Student: A phenylalanine among tyrosines marks the helical part of this site on a PARP12-like mono-ADP-ribosyltransferase from Schistocerca. The binder is a nanobody.

Target: MAVILQEHWKCSDTAMEELALRHLPPSWTDTSSNEVEVAVGDISVHMPHDLQVTSVVKVVNPYLWCCYQLKKAEYVNRYGSAKEMTLYHATSRDNMESIITNNLNWRCSERVRYGQGISFSPSTTYANFYSKYNFDYKWKNRTDMAMIVATVLVNNTAEGNNTNIVPPTGSDTTIGDHYQVYVKHCDNEFYPEYIIYYKIYIDDNF

Starting binder: QVQLVESGGGLVQPGRSLRLSCAASGYDDIIFYAAWYRQAPGKQRELVASILIDGSTNYADSVKGRFTISRDNGKNTVYLQMNSLKPEDTAVYYCNVNFEEYWGQGTQVTVSS

Predicted starting complex, target first:
Amino acid sequence: MAVILQEHWKCSDTAMEELALRHLPPSWTDTSSNEVEVAVGDISVHMPHDLQVTSVVKVVNPYLWCCYQLKKAEYVNRYGSAKEMTLYHATSRDNMESIITNNLNWRCSERVRYGQGISFSPSTTYANFYSKYNFDYKWKNRTDMAMIVATVLVNNTAEGNNTNIVPPTGSDTTIGDHYQVYVKHCDNEFYPEYIIYYKIYIDDNF
Amino acid sequence: QVQLVESGGGLVQPGRSLRLSCAASGYDDIIFYAAWYRQAPGKQRELVASILIDGSTNYADSVKGRFTISRDNGKNTVYLQMNSLKPEDTAVYYCNVNFEEYWGQGTQVTVSS
Repeated sequence: MAVILQEHWKCSDTAMEELALRHLPPSWTDTSSNEVEVAVGDISVHMPHDLQVTSVVKVVNPYLWCCYQLKKAEYVNRYGSAKEMTLYHATSRDNMESIITNNLNWRCSERVRYGQGISFSPSTTYANFYSKYNFDYKWKNRTDMAMIVATVLVNNTAEGNNTNIVPPTGSDTTIGDHYQVYVKHCDNEFYPEYIIYYKIYIDDNF
Repeated sequence: QVQLVESGGGLVQPGRSLRLSCAASGYDDIIFYAAWYRQAPGKQRELVASILIDGSTNYADSVKGRFTISRDNGKNTVYLQMNSLKPEDTAVYYCNVNFEEYWGQGTQVTVSS
């Protein structure tokens, strides 16, 4: 398994650049590889053998980070606290340049089973097979997959269905399949921490 | 044409058991996700249990410990073992595979004295 660290700065003006630098987590300015190596080890444990990891990339985007932190502060104001979950989203490798730059975009979502938004799962296996991209192209011999490891704000959930364009009143997240799917309907309520590039290998010896 | 055929339902007394089966005929892909849903009259279809290709399972709180989902590796068949049945389990039970948008006719389970 190969590990590739990627730092990605997307500041386009001096004021945003200065703001991002002031609010970076200390670990983003630390050149030590120990924290990243531990994280990669933890990620590798969560990927089953059928999802063969080829590389792991840490996403470092100060603009997206600041947008996420601002939304997290709004959650604290709204709820008294902000609850974060590590959740997964699988898609094509071809989408990663846009996602690293602009974040996941619910306006591009095609699967709406539990609500019209970005679907995440706490299970990497579930996320992989739930992905509309994989559903449409059959699952075998895919060599072009990416799994996003995201930090996601989830304070109040409600059952979702295919008619939810926004969460039910009082909720920030719809869920499905008994908490195997979490759907986020608003921008910046998630940050793409890592990208796991992988291949799908399904043993067809039945 | 893919067809899902549920079977094994019936009328039983509380506390008894039933075993539901779902056969996916005409389905050529590997089943990587299978689930049982149920729908009581006037209610929305709800998840009962699901199983992924890696063997991990998920159960609604109302059935956890009483129901067991399983699959037959050789036959594209999904099972639901339902023990300690309660009147609240009365519903039409449907299976779903691979998040497909099609459903079978279901199998009726009625639990009453």

How should I read the comparisons?

Tutor: Every structure and outcome here is computed, not measured. Numbering is sequential along each chain, with no antibody scheme, and any residue we name above 110 is the target's. That phenylalanine is F129, near Y126, Y130 and Y133. Loops supply the charged R111, R113 and D177.

Student: How does the first trial, F32L+Y59R, alter the interaction?

Tutor: It is predicted to weaken it, so the starting design stays. In CDR1, leucine still meets F129 but trades W139 for F135. In CDR2, arginine keeps the backbone hydrogen bond to H178. Losing the aromatic ring may hurt, but the two edits aren't separated.

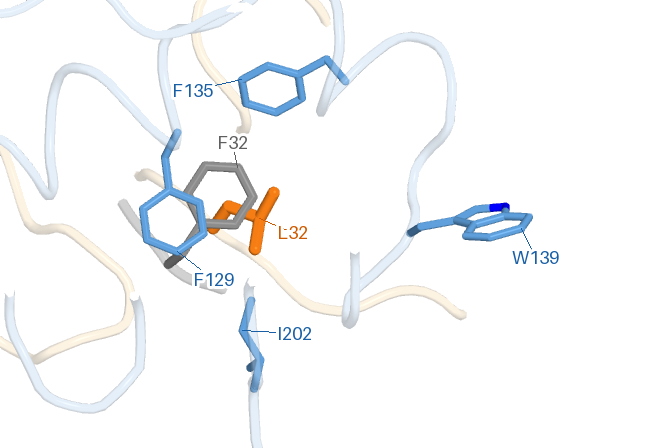
F32L near target F129, F135 and W139, with the old side chain gray, the new one orange and target residues blue. Here and below, any dashes link polar atoms that lie close in one sampled model; the text counts only contacts that most of the models share.

Student: Is I30L+Y33N stronger, weaker or unchanged?

Tutor: Far weaker in the prediction, with no reliable placement on the target. In the starting CDR1, I30 touches K140 and F206, while Y33 rests against Y126 and D177 and hydrogen bonds to D177. Asparagine probably lacks the reach and surface to do both jobs.

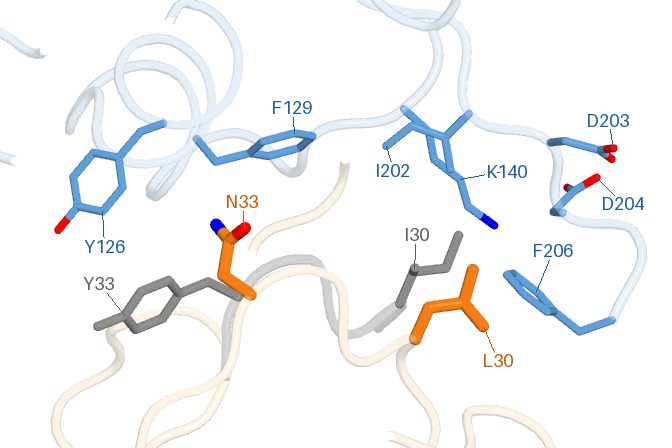
I30L+Y33N laid onto the earlier pose, near target Y126, F129, K140 and F206.

Student: Is S50N+L52W worth pursuing?

Tutor: No, it is expected to bind far worse, and its position is uncertain. In CDR2, S50 only grazes D177, and L52 nestles against T125 and Y126. Both replacements are larger, so crowding is plausible, though either could be responsible.

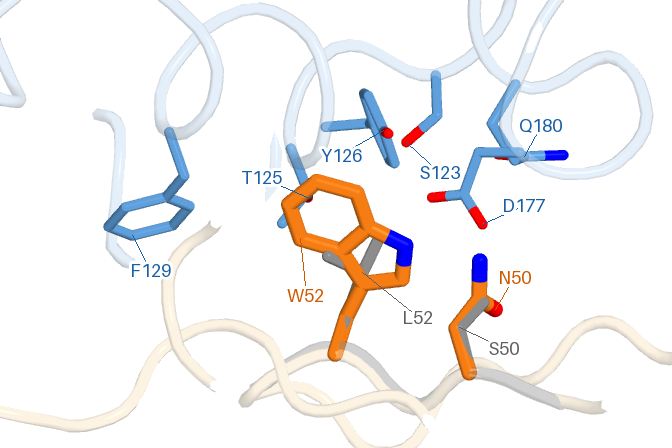
S50N+L52W laid onto the earlier pose, near target T125, Y126 and D177.

Student: What does I30V+Y33N do?

Tutor: Predicted binding drops sharply, again without a dependable pose. Both position 30 edits keep a small hydrophobic side chain, so suspicion falls on the shared loss of Y33 and its hold on Y126 and D177.

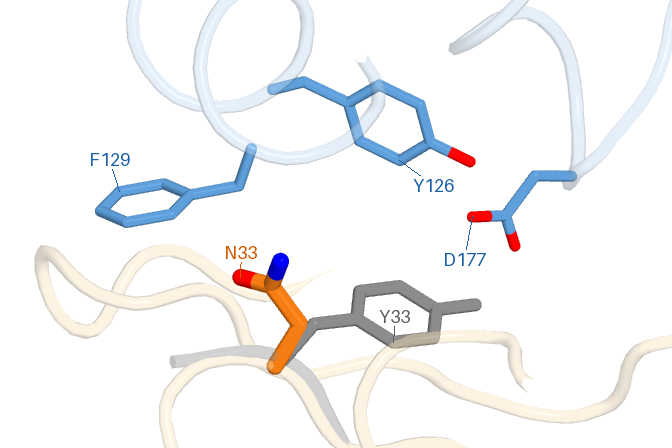
Y33N laid onto the earlier pose, near target Y126, F129 and D177.

Student: Where would you place Y59N+E100D?

Tutor: Among the stronger predicted binders, and it becomes the best design so far. In CDR3, E100 hardly reaches R113 and F135, whereas D100 forms salt bridges with R111 and R113. The shorter acid seems to place its charge better. N59 loses the backbone bond to H178, and binder D54 loses its bond to T125. The salt bridges are an appealing explanation, but this trial doesn't isolate them.

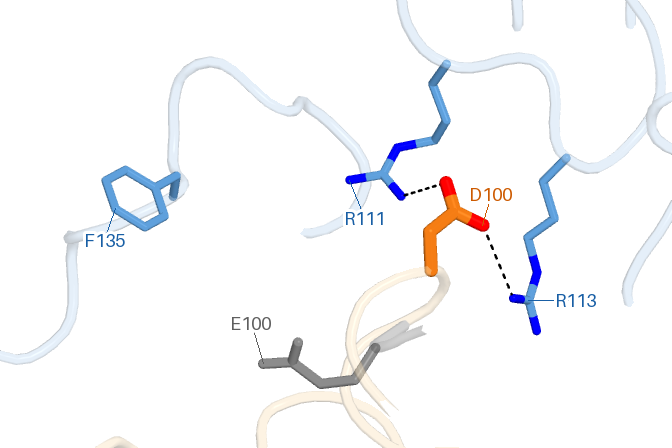
E100D beside target R111, R113 and F135.

Student: Should we take N58K+D100E forward?

Tutor: No, modelled binding is worse. In CDR2, N58 hydrogen bonds to the backbone of D177 and H178, while lysine merely lies against H178 and Q180. Glutamate at 100 gives up the salt bridges. The binder also shifts, and its framework Y37 loses hydrogen bonds to R113 and Y114.

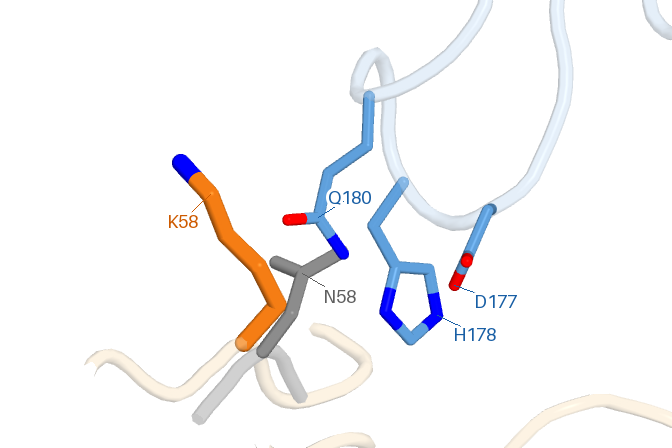
N58K beside target D177, H178 and Q180.

Student: What is the effect of S50T alone?

Tutor: The computed interaction is diminished. In the best design so far, S50 hydrogen bonds to D177, but threonine bonds to Q180 instead. D54 regains T125, while Y37 loses R113 and Y114 and binder D29 stops leaning on K138. An added methyl group seems enough to rearrange distant contacts.

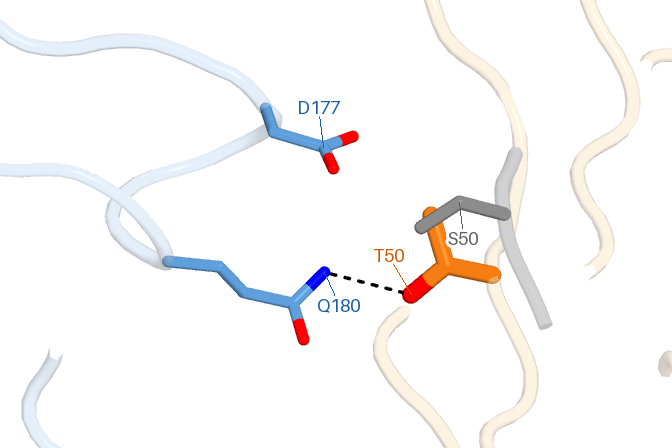
S50T beside target D177 and Q180.

Student: And is S50H stronger, weaker or the same?

Tutor: Weaker, by the prediction. Histidine keeps a hydrogen bond to D177 and adds contact with Y126 and Q180. However, N58 loses its bond to the D177 backbone and Y37 its bond to Y114. The ring may gain its contacts at its neighbours' expense.

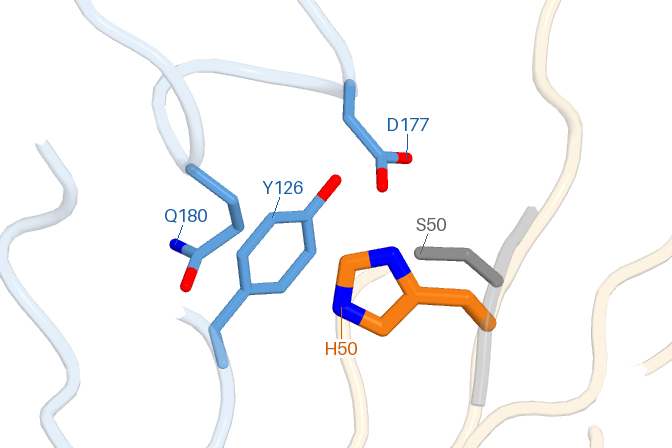
S50H among target Y126, D177 and Q180.

Student: Does N59K+F99K merit pursuing?

Tutor: No, predicted binding is far worse, and no trustworthy pose emerges. N59 only brushes H178, but F99 in CDR3 sits against Y126, F129 and Y130, with its backbone bonded to R113. A positive charge seems ill suited to an aromatic patch beside an arginine, although the edits come as a pair.

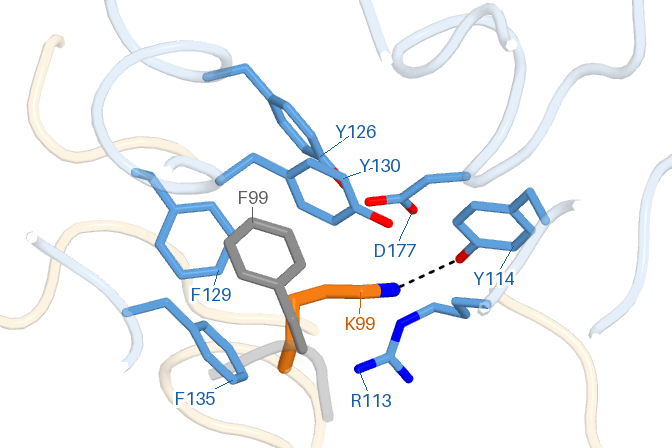
F99K near target R113, Y126, F129 and Y130.

Student: How does S50T+N58S change things?

Tutor: The predicted interaction is enhanced, making this the best design so far. T50 again switches from D177 to Q180. S58 touches and hydrogen bonds to H178, replacing asparagine's bonds to the target backbone. D54 regains T125, though Y37 loses its bond to Y114, and binder N96 and F99 lose theirs to R113.

Student: How does that square with S50T alone?

Tutor: The two variants differ only at 58, so serine makes the difference when threonine is present. Perhaps the smaller side chain lets CDR2 settle around T50. We have no prediction for N58S by itself.

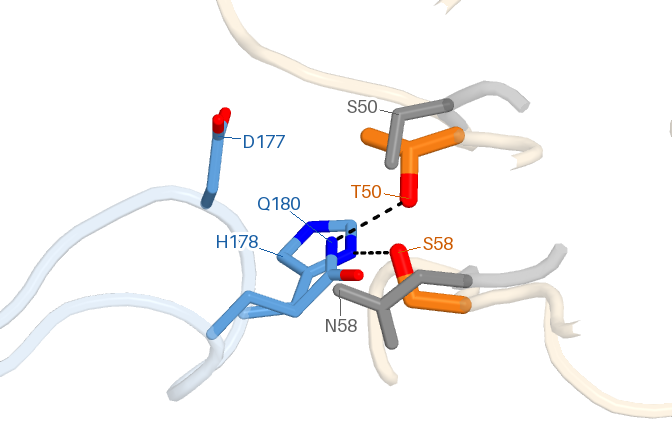
S50T+N58S beside target D177, H178 and Q180.

Student: How does I53S+D100P compare?

Tutor: It is a far weaker binder in the model, which cannot place it with confidence. I53 in CDR2 covers part of F129, and D100 pairs with R113. Serine offers less hydrophobic surface, while proline removes the charge and constrains the backbone. Either could be costly.

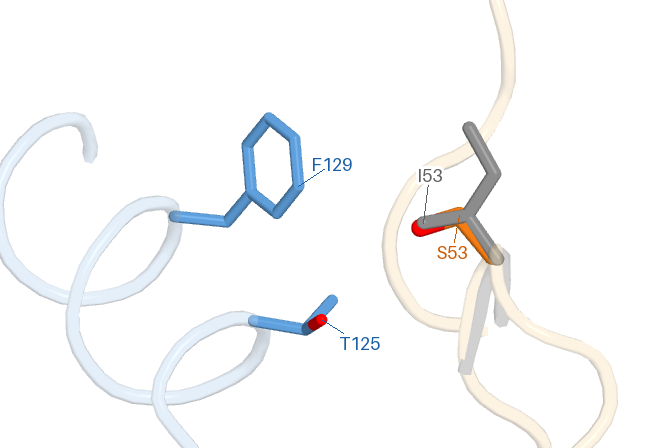
I53S laid onto the earlier pose, near target T125 and F129.

Student: Is L52T+N59Y one to keep?

Tutor: No, it is expected to bind much worse. L52 presses against Y126, but threonine only skims Y126 and Q180. Position 59 stays marginal to H178 either way. F99 also loses F129, and D100 its salt bridge. Since Y59 is the starting residue, I suspect the smaller, more polar side chain at 52.

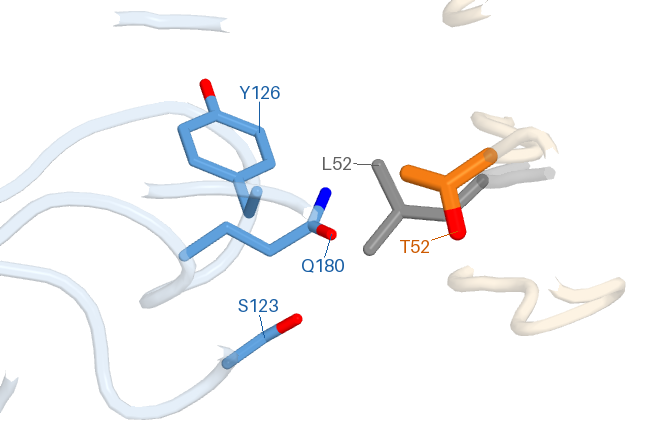
L52T near target S123, Y126 and Q180.

Student: What does F99V do to the interaction?

Tutor: It greatly reduces the predicted strength. F99 now touches R113, Y126, F129, Y130 and Y133, and valine keeps only R113 and F129. Y33 picks up contact with F129 while I53 loses it. As a single edit, this suggests that being hydrophobic is not enough here: the side chain has to reach the tyrosines.

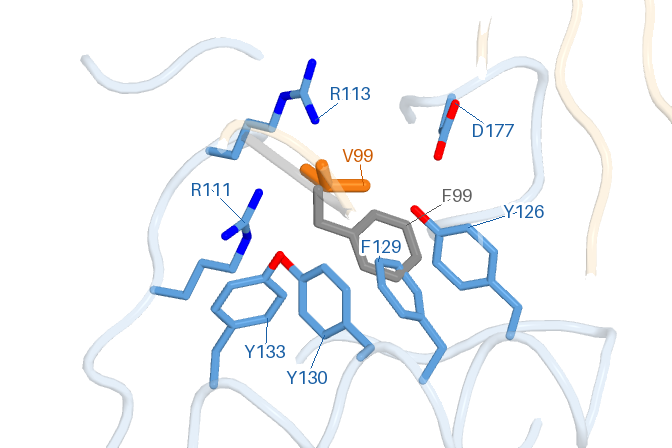
F99V among target R113, Y126, F129, Y130 and Y133.

Student: Where does I30V+F99N fall?

Tutor: Far on the weaker side of the prediction. V30 keeps I202 but loses F206. Like valine, N99 retains R113 and F129 and misses the tyrosines, and D100 loses its salt bridge too. That fits a need for the ring at 99, though I30V may contribute.

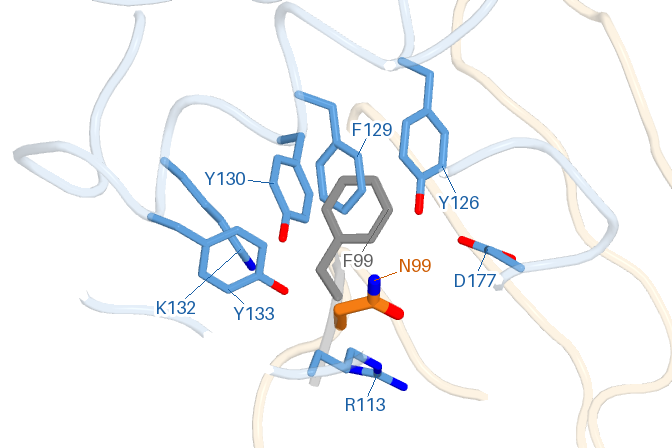
F99N among target R113, Y126, F129, Y130 and Y133.

Student: Is Y33H+D100P worth following up?

Tutor: No, computed binding is far worse, with no convincing pose. Histidine keeps a ring at 33 but is shorter, and may not span Y126 and D177 as tyrosine does. Proline cannot pair with R113. The blame can't be divided between them.

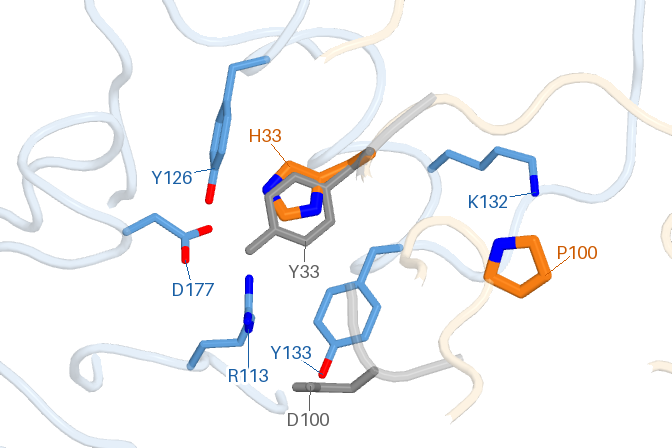
Y33H+D100P laid onto the earlier pose, near target R113, Y126, Y133 and D177.

Student: How does N96V affect binding?

Tutor: It is predicted to improve it, giving a new best design so far. N96 in CDR3 only grazes R113, and valine makes no consistent target contact. D100 gains a hydrogen bond to Y133, while Y37 loses its bond to R113. Those contacts don't clearly explain the gain. Valine might help indirectly by shaping the base of the loop.

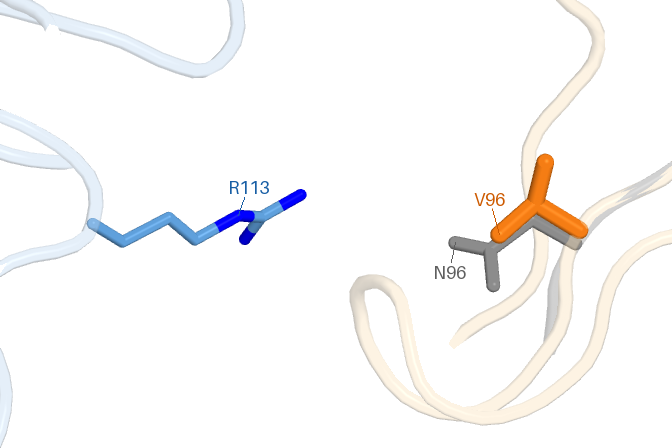
N96V near target R113.

Student: Is D100E by itself stronger, weaker or unchanged?

Tutor: Weaker, according to the model. D100 hydrogen bonds to Y133, which glutamate scarcely reaches in a useful way. The charge is identical, so the extra methylene probably misplaces the carboxylate. That agrees with the earlier trials exchanging these acids.

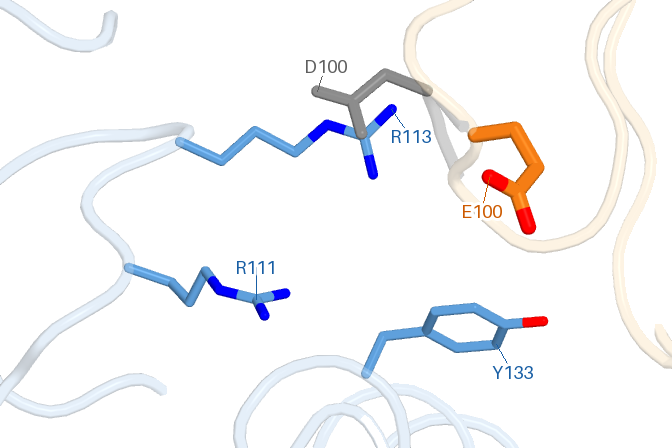
D100E near target R111, R113 and Y133.

Student: Would you pursue Y33H+E101R?

Tutor: No, it is predicted to bind far worse and has no reliable pose. E101 in CDR3 makes no steady contact, whereas Y33 still holds Y126 and D177. Losing tyrosine is the likelier cause, but reversing a charge near the target's arginines could also hurt.

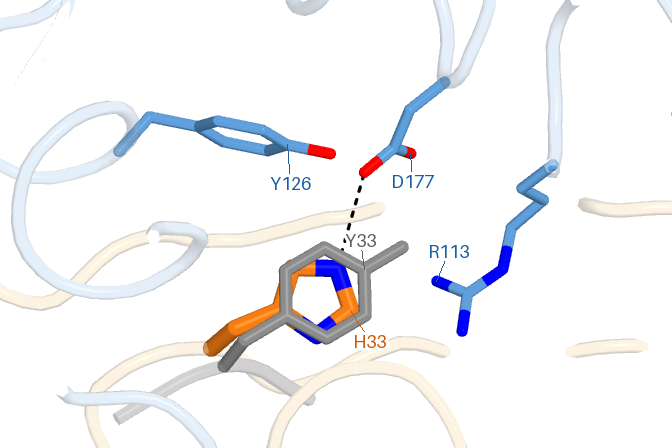
Y33H laid onto the earlier pose, near target R113, Y126 and D177.

Student: Which design comes out best overall?

Tutor: The one carrying S50T+N58S+Y59N+N96V+E100D. Its predicted binding is far better than the starting design's, and its modelled interface is confident.

Final binder: QVQLVESGGGLVQPGRSLRLSCAASGYDDIIFYAAWYRQAPGKQRELVATILIDGSTSNADSVKGRFTISRDNGKNTVYLQMNSLKPEDTAVYYCVVNFDEYWGQGTQVTVSS

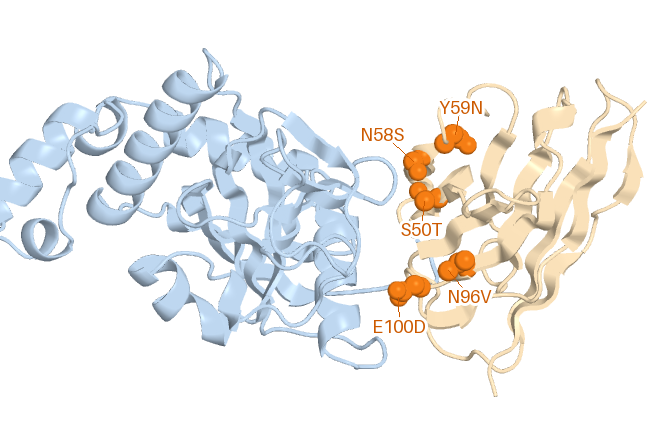
The whole final complex, with the target pale blue, the binder pale orange and side chains that differ from the start as orange spheres.

Student: So what does this target want from a binder?

Tutor: The predictions favor covering its aromatic patch with rings and hydrophobic side chains. F99 has the clearest support, reaching R113, Y126, F129, Y130 and Y133. Y33 links Y126 with D177, L52 lies on T125 and Y126, and F32 and I53 meet F129. Those positions change only in paired edits, so their individual importance is less certain.

Around the patch, the predictions favor short polar side chains: T50 for Q180 together with S58 for H178, and aspartate rather than glutamate at 100, near R113 and Y133. They also prefer valine to asparagine at 96, despite its lack of steady contact.

They argue against smaller or charged residues at 99, and against histidine at 50 or threonine there while N58 remains. More tentatively, avoid replacing Y33, changing the size of L52 or putting proline at 100.